The surface this nanobody covers combines the target's extended N-terminal segment, a neighbouring strand and turn, and a helix rich in aromatic side chains. The target is a 3-hydroxymyristoyl/3-hydroxydecanoyl-(acyl carrier protein) dehydratase from Parapedobacter.

Target sequence: MNNRTPFPDIEELIPHRPPMVMVDRVVAVNGLKTETSFLVKPECLFVHQGILSEMGMLENLAQTSFIFLNYFFIKPNEVLWDKDKDNLGVISTILDLQVTMLPKVGDQLATHTHTELVFTSDFLKICNIQGQVTVAGVTALAATMKMLLQTNEQ

Starting nanobody sequence: QVQLVESGGGLVQAGGSLRLSCAASGSIDSFAKMGWYRQAPGKQRELVATIVLEIDINYADSVKGRFTISRDNAKNTVYLQMNSLKPEDTAVYYCRHLYADGAYIDDYWGQGTQVTVSS

Predicted starting complex, target first:
Amino acid sequence: MNNRTPFPDIEELIPHRPPMVMVDRVVAVNGLKTETSFLVKPECLFVHQGILSEMGMLENLAQTSFIFLNYFFIKPNEVLWDKDKDNLGVISTILDLQVTMLPKVGDQLATHTHTELVFTSDFLKICNIQGQVTVAGVTALAATMKMLLQTNEQ
Amino acid sequence: QVQLVESGGGLVQAGGSLRLSCAASGSIDSFAKMGWYRQAPGKQRELVATIVLEIDINYADSVKGRFTISRDNAKNTVYLQMNSLKPEDTAVYYCRHLYADGAYIDDYWGQGTQVTVSS
């Protein structure tokens, strides 16, 4: 059963559903780096008066990081972890945050993350994440943050 | 495409040891998740152990303390050292290679090697 397949649709990679979904598709995963895309729509939860908030960009970044963590550590169909138990990934700390513009409805977000595993145990993984959200090649947000991933190996 | 070939299975008495090898036909990227899975007759395939990078190693509860997964960087080979074997460990053991390569996922399995533990 040897397969080379494209990444599946985003609903297979993250538990979020409309209106909370802030990633449209995975563009690439290479090593510790993940790239996603997202079109800013008027119905997006984080849009007010046609403008995507910084919290919307942080959520987009967090969901991008979760795709990597889910794929790398807690893929839902892996026997390695109990797929019947809740796996939880949360931002625990924002260490550095720079916002240089707010995207508008119609803008396409390109989001890049680099993930470094800092701590691992049977129940918990802690990752440092460097992330960047761009619109048409121009940086909108850059952040360094720490994420906790609760893993279930029981 | 990467080909995986398991070896080192066989018949062993309970309490004994075996070392399984999984040789890859090409380089194994350090970010590939390598794993061992097993399937006993009439049962579903289950995880035994995984390794990715040098720091993320996971074991099924049923084998913790008895089995050790490891990797030889020079030989593109992943090992499973199985100690204190029990009849319940009898299964076909499969090597798995899971890797994100840009826009694609590579999910490759070996053919399996039989391990039989007699009482």

All structures and outcomes here are computed predictions, untested by experiment. Numbering runs sequentially along each chain, not by an antibody scheme, and residues are the nanobody's unless marked as the target's. Each design is made from and compared with the current lead, initially the starting nanobody.

## Design 1: late CDR3

What do Ile105Trp and Asp107Leu do? Predicted binding is reduced. Both positions keep their backbone hydrogen bonds, to target Thr5 and Asn3 respectively. The tryptophan retains isoleucine's packing against target Phe7 and Tyr71 and also reaches target Pro76, but Ala100 loses contact with target Phe7. The larger ring may crowd this patch.

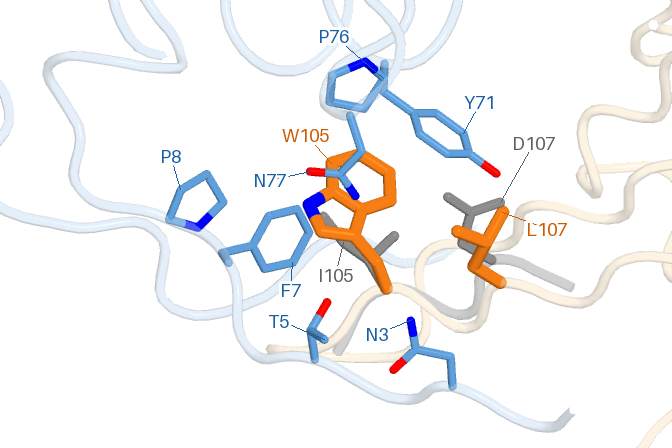
Ile105Trp and Asp107Leu near target Asn3, Thr5, Phe7 and Tyr71, with old side chains gray, new ones orange and target residues blue. Throughout, dashed lines are the polar contacts of just the one model drawn; the description keeps to bonds found in a majority of the models.

## Design 2: beside target Arg4

How do Tyr104Met and Asp106His fare? They leave predicted binding essentially unchanged, and are not kept. Methionine lies along target Arg4, Thr5 and Pro6, as tyrosine does. Histidine rests against target Arg4, whose salt bridges to both Asp106 and Asp101 disappear, suggesting that these charge pairs are not essential.

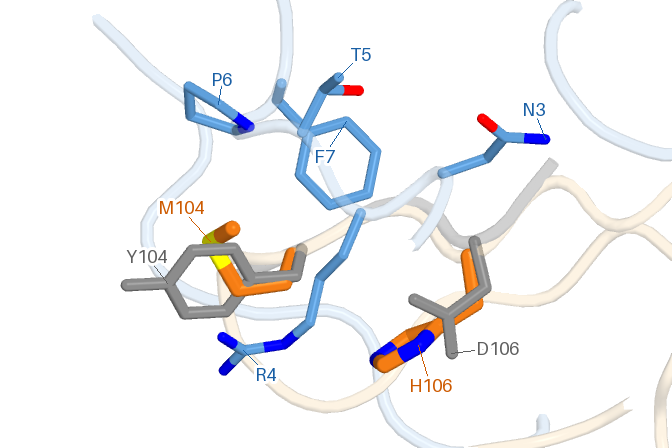
Tyr104Met and Asp106His beside target Arg4, Thr5 and Pro6.

## Design 3: facing the helix

What follows from Val52Phe and Tyr99Ser? Predicted binding is improved, and this becomes the current lead. In CDR2, valine only grazes target Phe72, whereas phenylalanine packs against target Phe73, and Asp56 gains contact with target Leu117. Position 99 hardly meets the target before or after. An aromatic ring joining an aromatic patch is the likelier explanation, though the replacements are not tested separately.

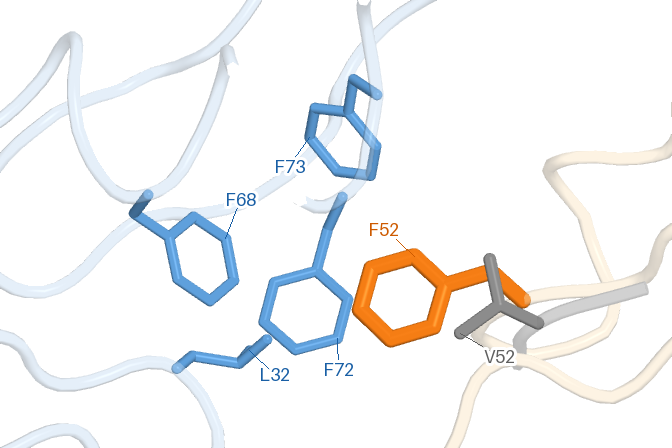
Val52Phe among target Leu32, Phe68, Phe72 and Phe73.

## Design 4: ends of CDR2 and CDR3

What about Asn58Phe with Tyr108Glu? Predicted binding is greatly reduced. In the current lead, Asn58 brushes target Lys125 and Tyr108 lies against target Asn2. The new design cannot be placed reliably on the target, so there are no new contacts to explain the loss.

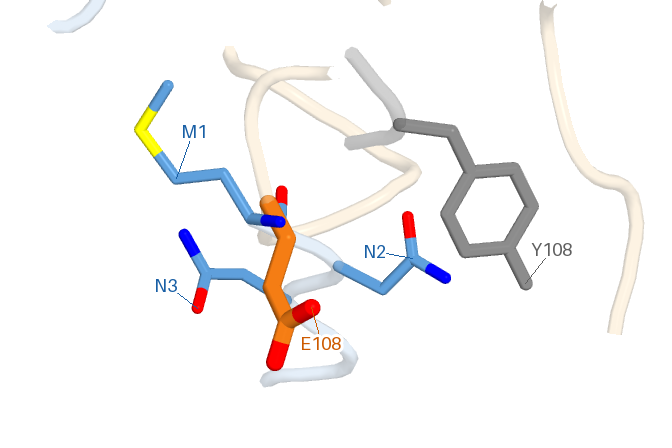
Tyr108Glu near target Met1, Asn2 and Asn3, with the variant overlaid on the earlier design's pose.

## Design 5: mid-CDR3

Where do Gly102Tyr and Tyr104Val take the design? To sharply reduced predicted binding. Tyr102 keeps the backbone bond to target Val29 and packs against target Ala28 and Asn30, but loses glycine's hydrogen bond to the latter. Val104 no longer reaches target Pro6, which tyrosine and methionine both cover. Glycine's backbone freedom, a long side chain at 104, or both may matter.

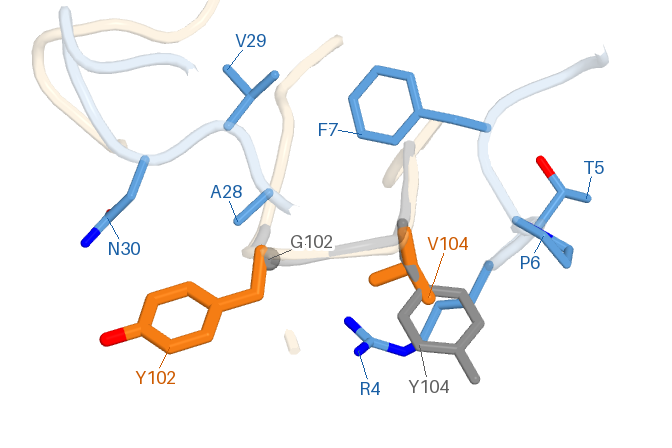
Gly102Tyr and Tyr104Val beside target Arg4, Pro6, Val29 and Asn30.

## Design 6: the CDR3 alanines

Do Ala100Pro and Ala103Val make a difference? Yes, predicted binding is reduced. Proline touches target Phe7, Val29 and Phe72 just as alanine does, and position 103 keeps its backbone bond to target Phe7. Leu53 even gains contact with target Phe73. The contacts do not explain the loss, though both replacements restrict the shapes a backbone can take.

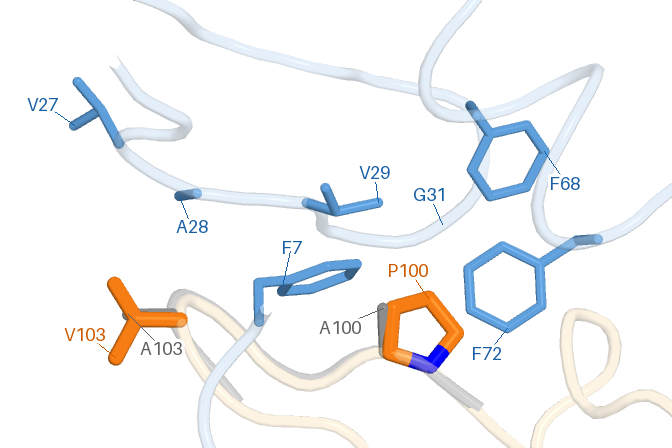
Ala100Pro and Ala103Val near target Phe7, Val29 and Phe72.

## Design 7: CDR1 and CDR2

What happens with Phe31Ala and Asn58Ser? Predicted binding stays about the same, and the current lead stands. Alanine keeps contact with target Gly31 but gives up target Leu32, while serine loses asparagine's faint touch on target Lys125. Neither lost contact appears to contribute much.

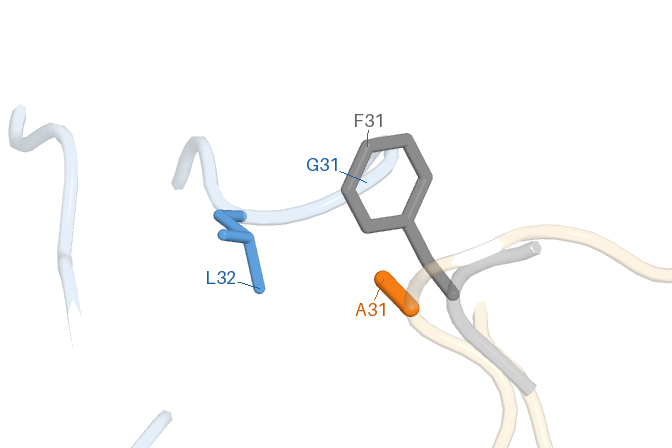
Phe31Ala beside target Gly31 and Leu32.

## Design 8: leucines in CDR3

How does the interface respond to Asp101Leu and Ile105Leu? The pair reduces predicted binding. Leu101 cannot form aspartate's salt bridge with target Arg4 and only skims the surface. Leu105 keeps isoleucine's contacts with target Thr5, Phe7 and Tyr71. Since Design 2 loses the same bridge without evident cost, side-chain shape at either position may matter as much as charge.

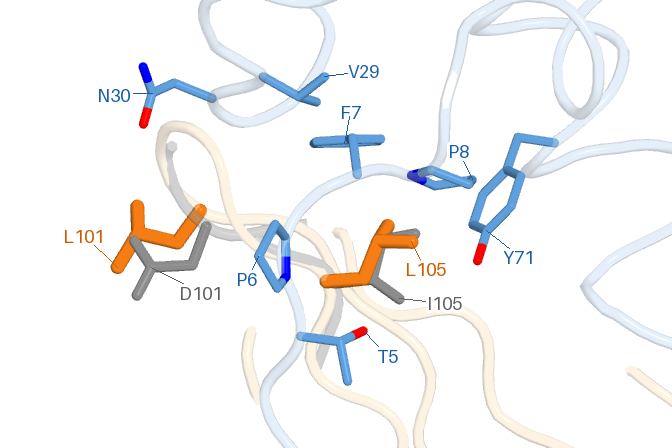
Asp101Leu and Ile105Leu near target Thr5, Phe7, Asn30 and Tyr71.

## Design 9: aromatics in CDR3

What comes of Ala100Phe and Tyr108Trp? Predicted binding is improved, and both pass into the current lead. Phe100 keeps alanine's contacts with target Phe7 and Val29, trades target Phe72 for Asn70, Tyr71 and Ile74, and adds a backbone hydrogen bond to target Tyr71. Trp108 lies against target Asn2 as tyrosine does, and Val2 gains a hydrogen bond to that residue.

The neighbours adjust too. Lys33 moves its hydrogen bond from the backbone of target Phe72 to that of Tyr71. Phe52 and Asp56 leave target Phe73, with Phe52 now against target Phe68, Tyr71 and Phe72. Phe100 plausibly fills a hydrophobic space that alanine and proline cannot, although Trp108 may share the credit.

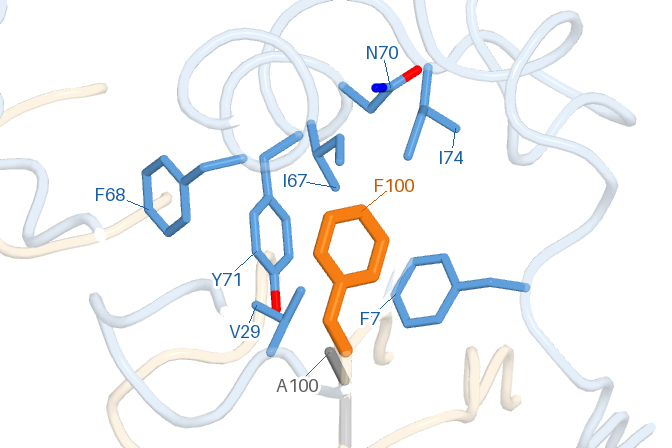
Ala100Phe among target Phe7, Val29, Asn70, Tyr71 and Ile74.

## Design 10: smaller side chains

What is the effect of Phe52Val with Ala103Gly? Predicted binding is strongly reduced. Valine holds on to target Phe72 but loses target Phe68 and Tyr71, and Lys33, Leu53 and Phe100 each lose some packing. Gly103 preserves the backbone bond to target Phe7. A less filled aromatic patch and a floppier CDR3 could both contribute.

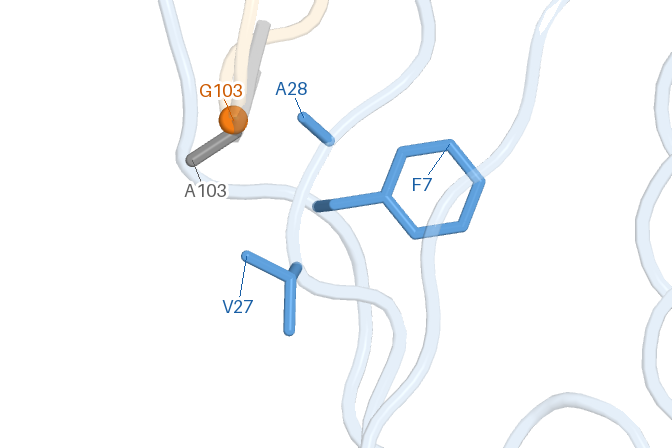
Ala103Gly near target Phe7, Val27 and Ala28.

## Design 11: branched side chains

And if Phe52Val is paired with Lys33Ile? Predicted binding is again reduced. Isoleucine touches target Phe72 and Pro76, but its side chain cannot donate lysine's hydrogen bond to the backbone of target Tyr71. Valine meets target Phe72 and Phe73, leaving target Phe68 and Tyr71. Fresh packing by Asp56, Phe100 and Ile105 apparently does not compensate.

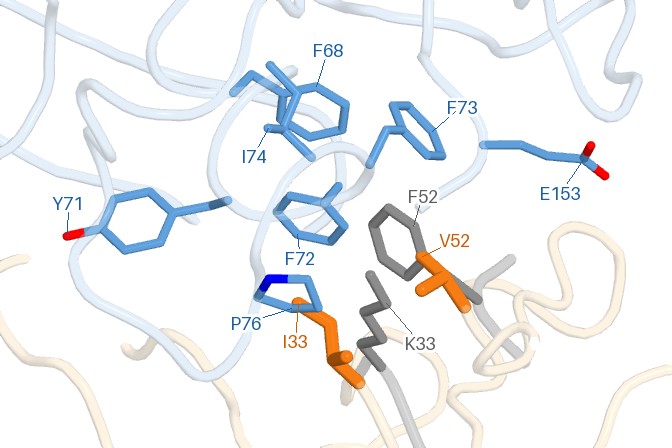
Lys33Ile and Phe52Val beside target Phe68, Tyr71, Phe72, Phe73 and Pro76.

## Design 12: either side of Phe100

How do Ser99Tyr and Asp101Gln turn out? They reduce predicted binding. Serine lightly touches target Tyr71, while the restored tyrosine finds no steady partner. Glutamine is polar but uncharged, and exchanges the salt bridge with target Arg4 for glancing contacts. Together with Design 8, this hints that the short, acidic aspartate suits position 101.

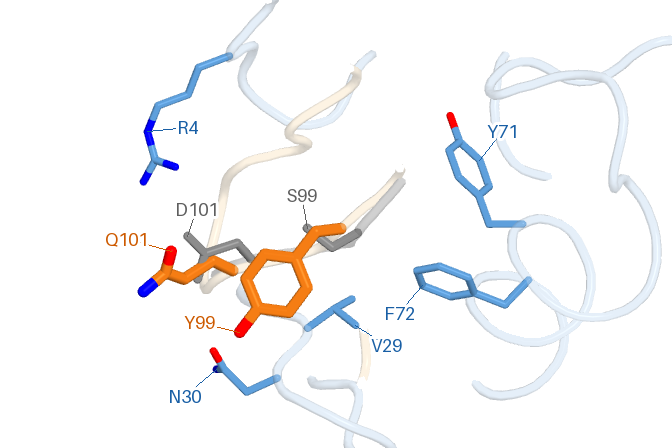
Ser99Tyr and Asp101Gln near target Arg4, Asn30 and Tyr71.

## Design 13: CDR2 and the base of CDR3

What do Phe52Trp and Arg96Val bring? A large reduction in predicted binding. Tryptophan reaches target Leu32 and Leu117 but leaves target Tyr71, and Leu53 loses its own contact with target Leu32. Valine lacks arginine's light contacts around target Glu78. The bigger ring may displace its neighbours, or Arg96 may help support CDR3.

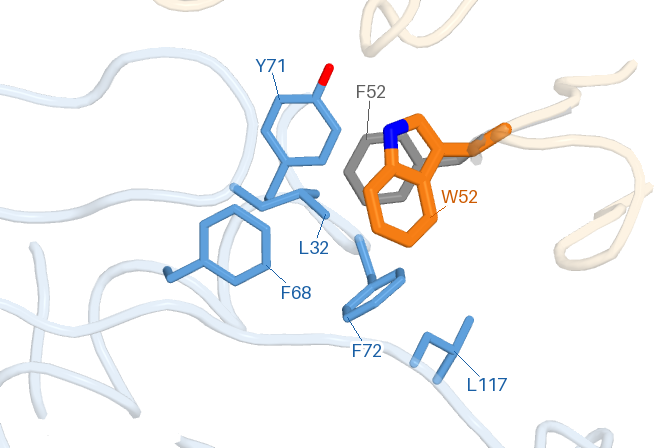
Phe52Trp among target Leu32, Phe68, Tyr71, Phe72 and Leu117.

## Design 14: aliphatic replacements

Does Asn58Val with Ile105Leu change anything? Yes, predicted binding is greatly reduced. Valine loses the faint contact with target Lys125, as serine does without evident cost in Design 7. Leu105 keeps its backbone bond but shifts from target Phe7 to Tyr71, while Phe52 loses target Phe68. Isoleucine's shape may fit better, but these shifts do not clearly account for so large a drop.

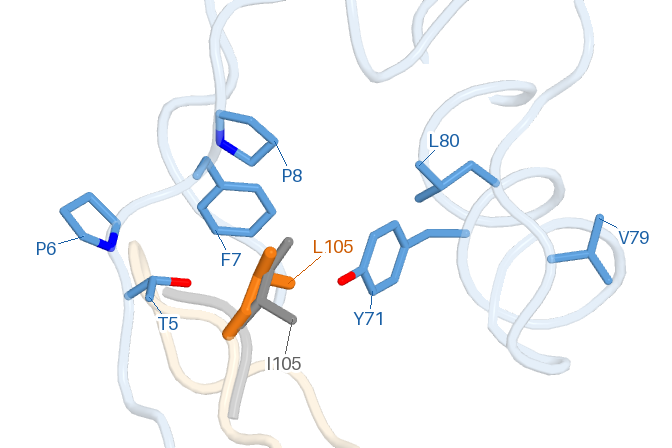
Ile105Leu near target Thr5, Phe7 and Tyr71.

## Design 15: positions 52 and 96

What if Phe52Trp comes with Arg96Pro? Predicted binding is severely reduced. No dependable pose emerges, so the fate of the packing against target Phe68, Tyr71 and Phe72 is unknown. Proline could distort the base of CDR3, but as in Design 13, losing arginine cannot be separated from gaining tryptophan.

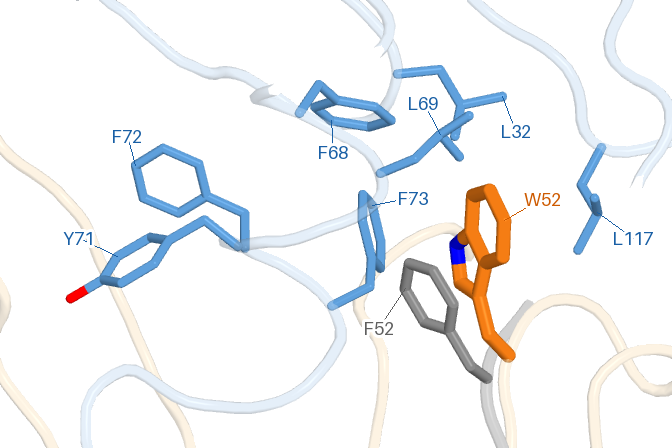
Phe52Trp with target Leu32, Phe68, Tyr71, Phe72 and Phe73.

## What this target wants

The best overall is Design 9, which carries Val52Phe, Tyr99Ser, Ala100Phe and Tyr108Trp. Its predicted binding is greatly improved over the start, and its interface is modelled with confidence.

Final nanobody sequence: QVQLVESGGGLVQAGGSLRLSCAASGSIDSFAKMGWYRQAPGKQRELVATIFLEIDINYADSVKGRFTISRDNAKNTVYLQMNSLKPEDTAVYYCRHLSFDGAYIDDWWGQGTQVTVSS

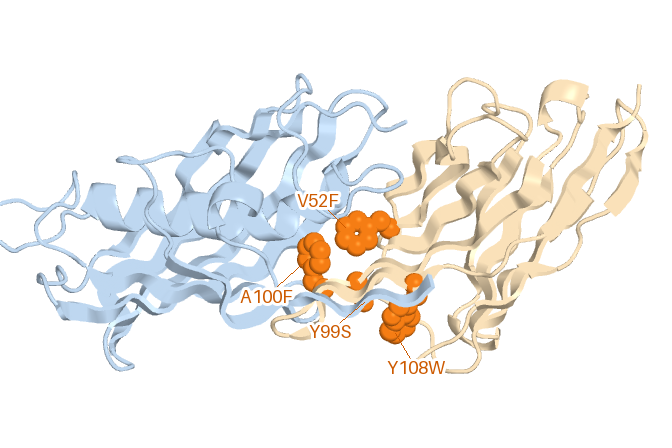
The whole final complex, with the target pale blue, the nanobody pale orange and side chains that differ from the start as orange spheres.

The predictions favor a CDR3 that pairs its backbone with the target's: Gly102 with target Val29, and Ala103, Ile105 and Asp107 with target Phe7, Thr5 and Asn3. Along this stretch they favor glycine at 102, alanine at 103, isoleucine at 105, a side chain at 104 long enough to reach target Pro6, and an aromatic ring at 108. Aspartate is preferred at 101, beside target Arg4.

Against the target's helix, they favor phenylalanine at both 52 and 100, with Lys33 bonding to the helix backbone. Positions 31 and 106 appear more forgiving.

Because the replacements come in pairs, each single preference is an inference. Within that limit, the predictions argue against valine or tryptophan at 52, hydrophobic residues at 58, removing Arg96, and stiffening or loosening the middle of CDR3.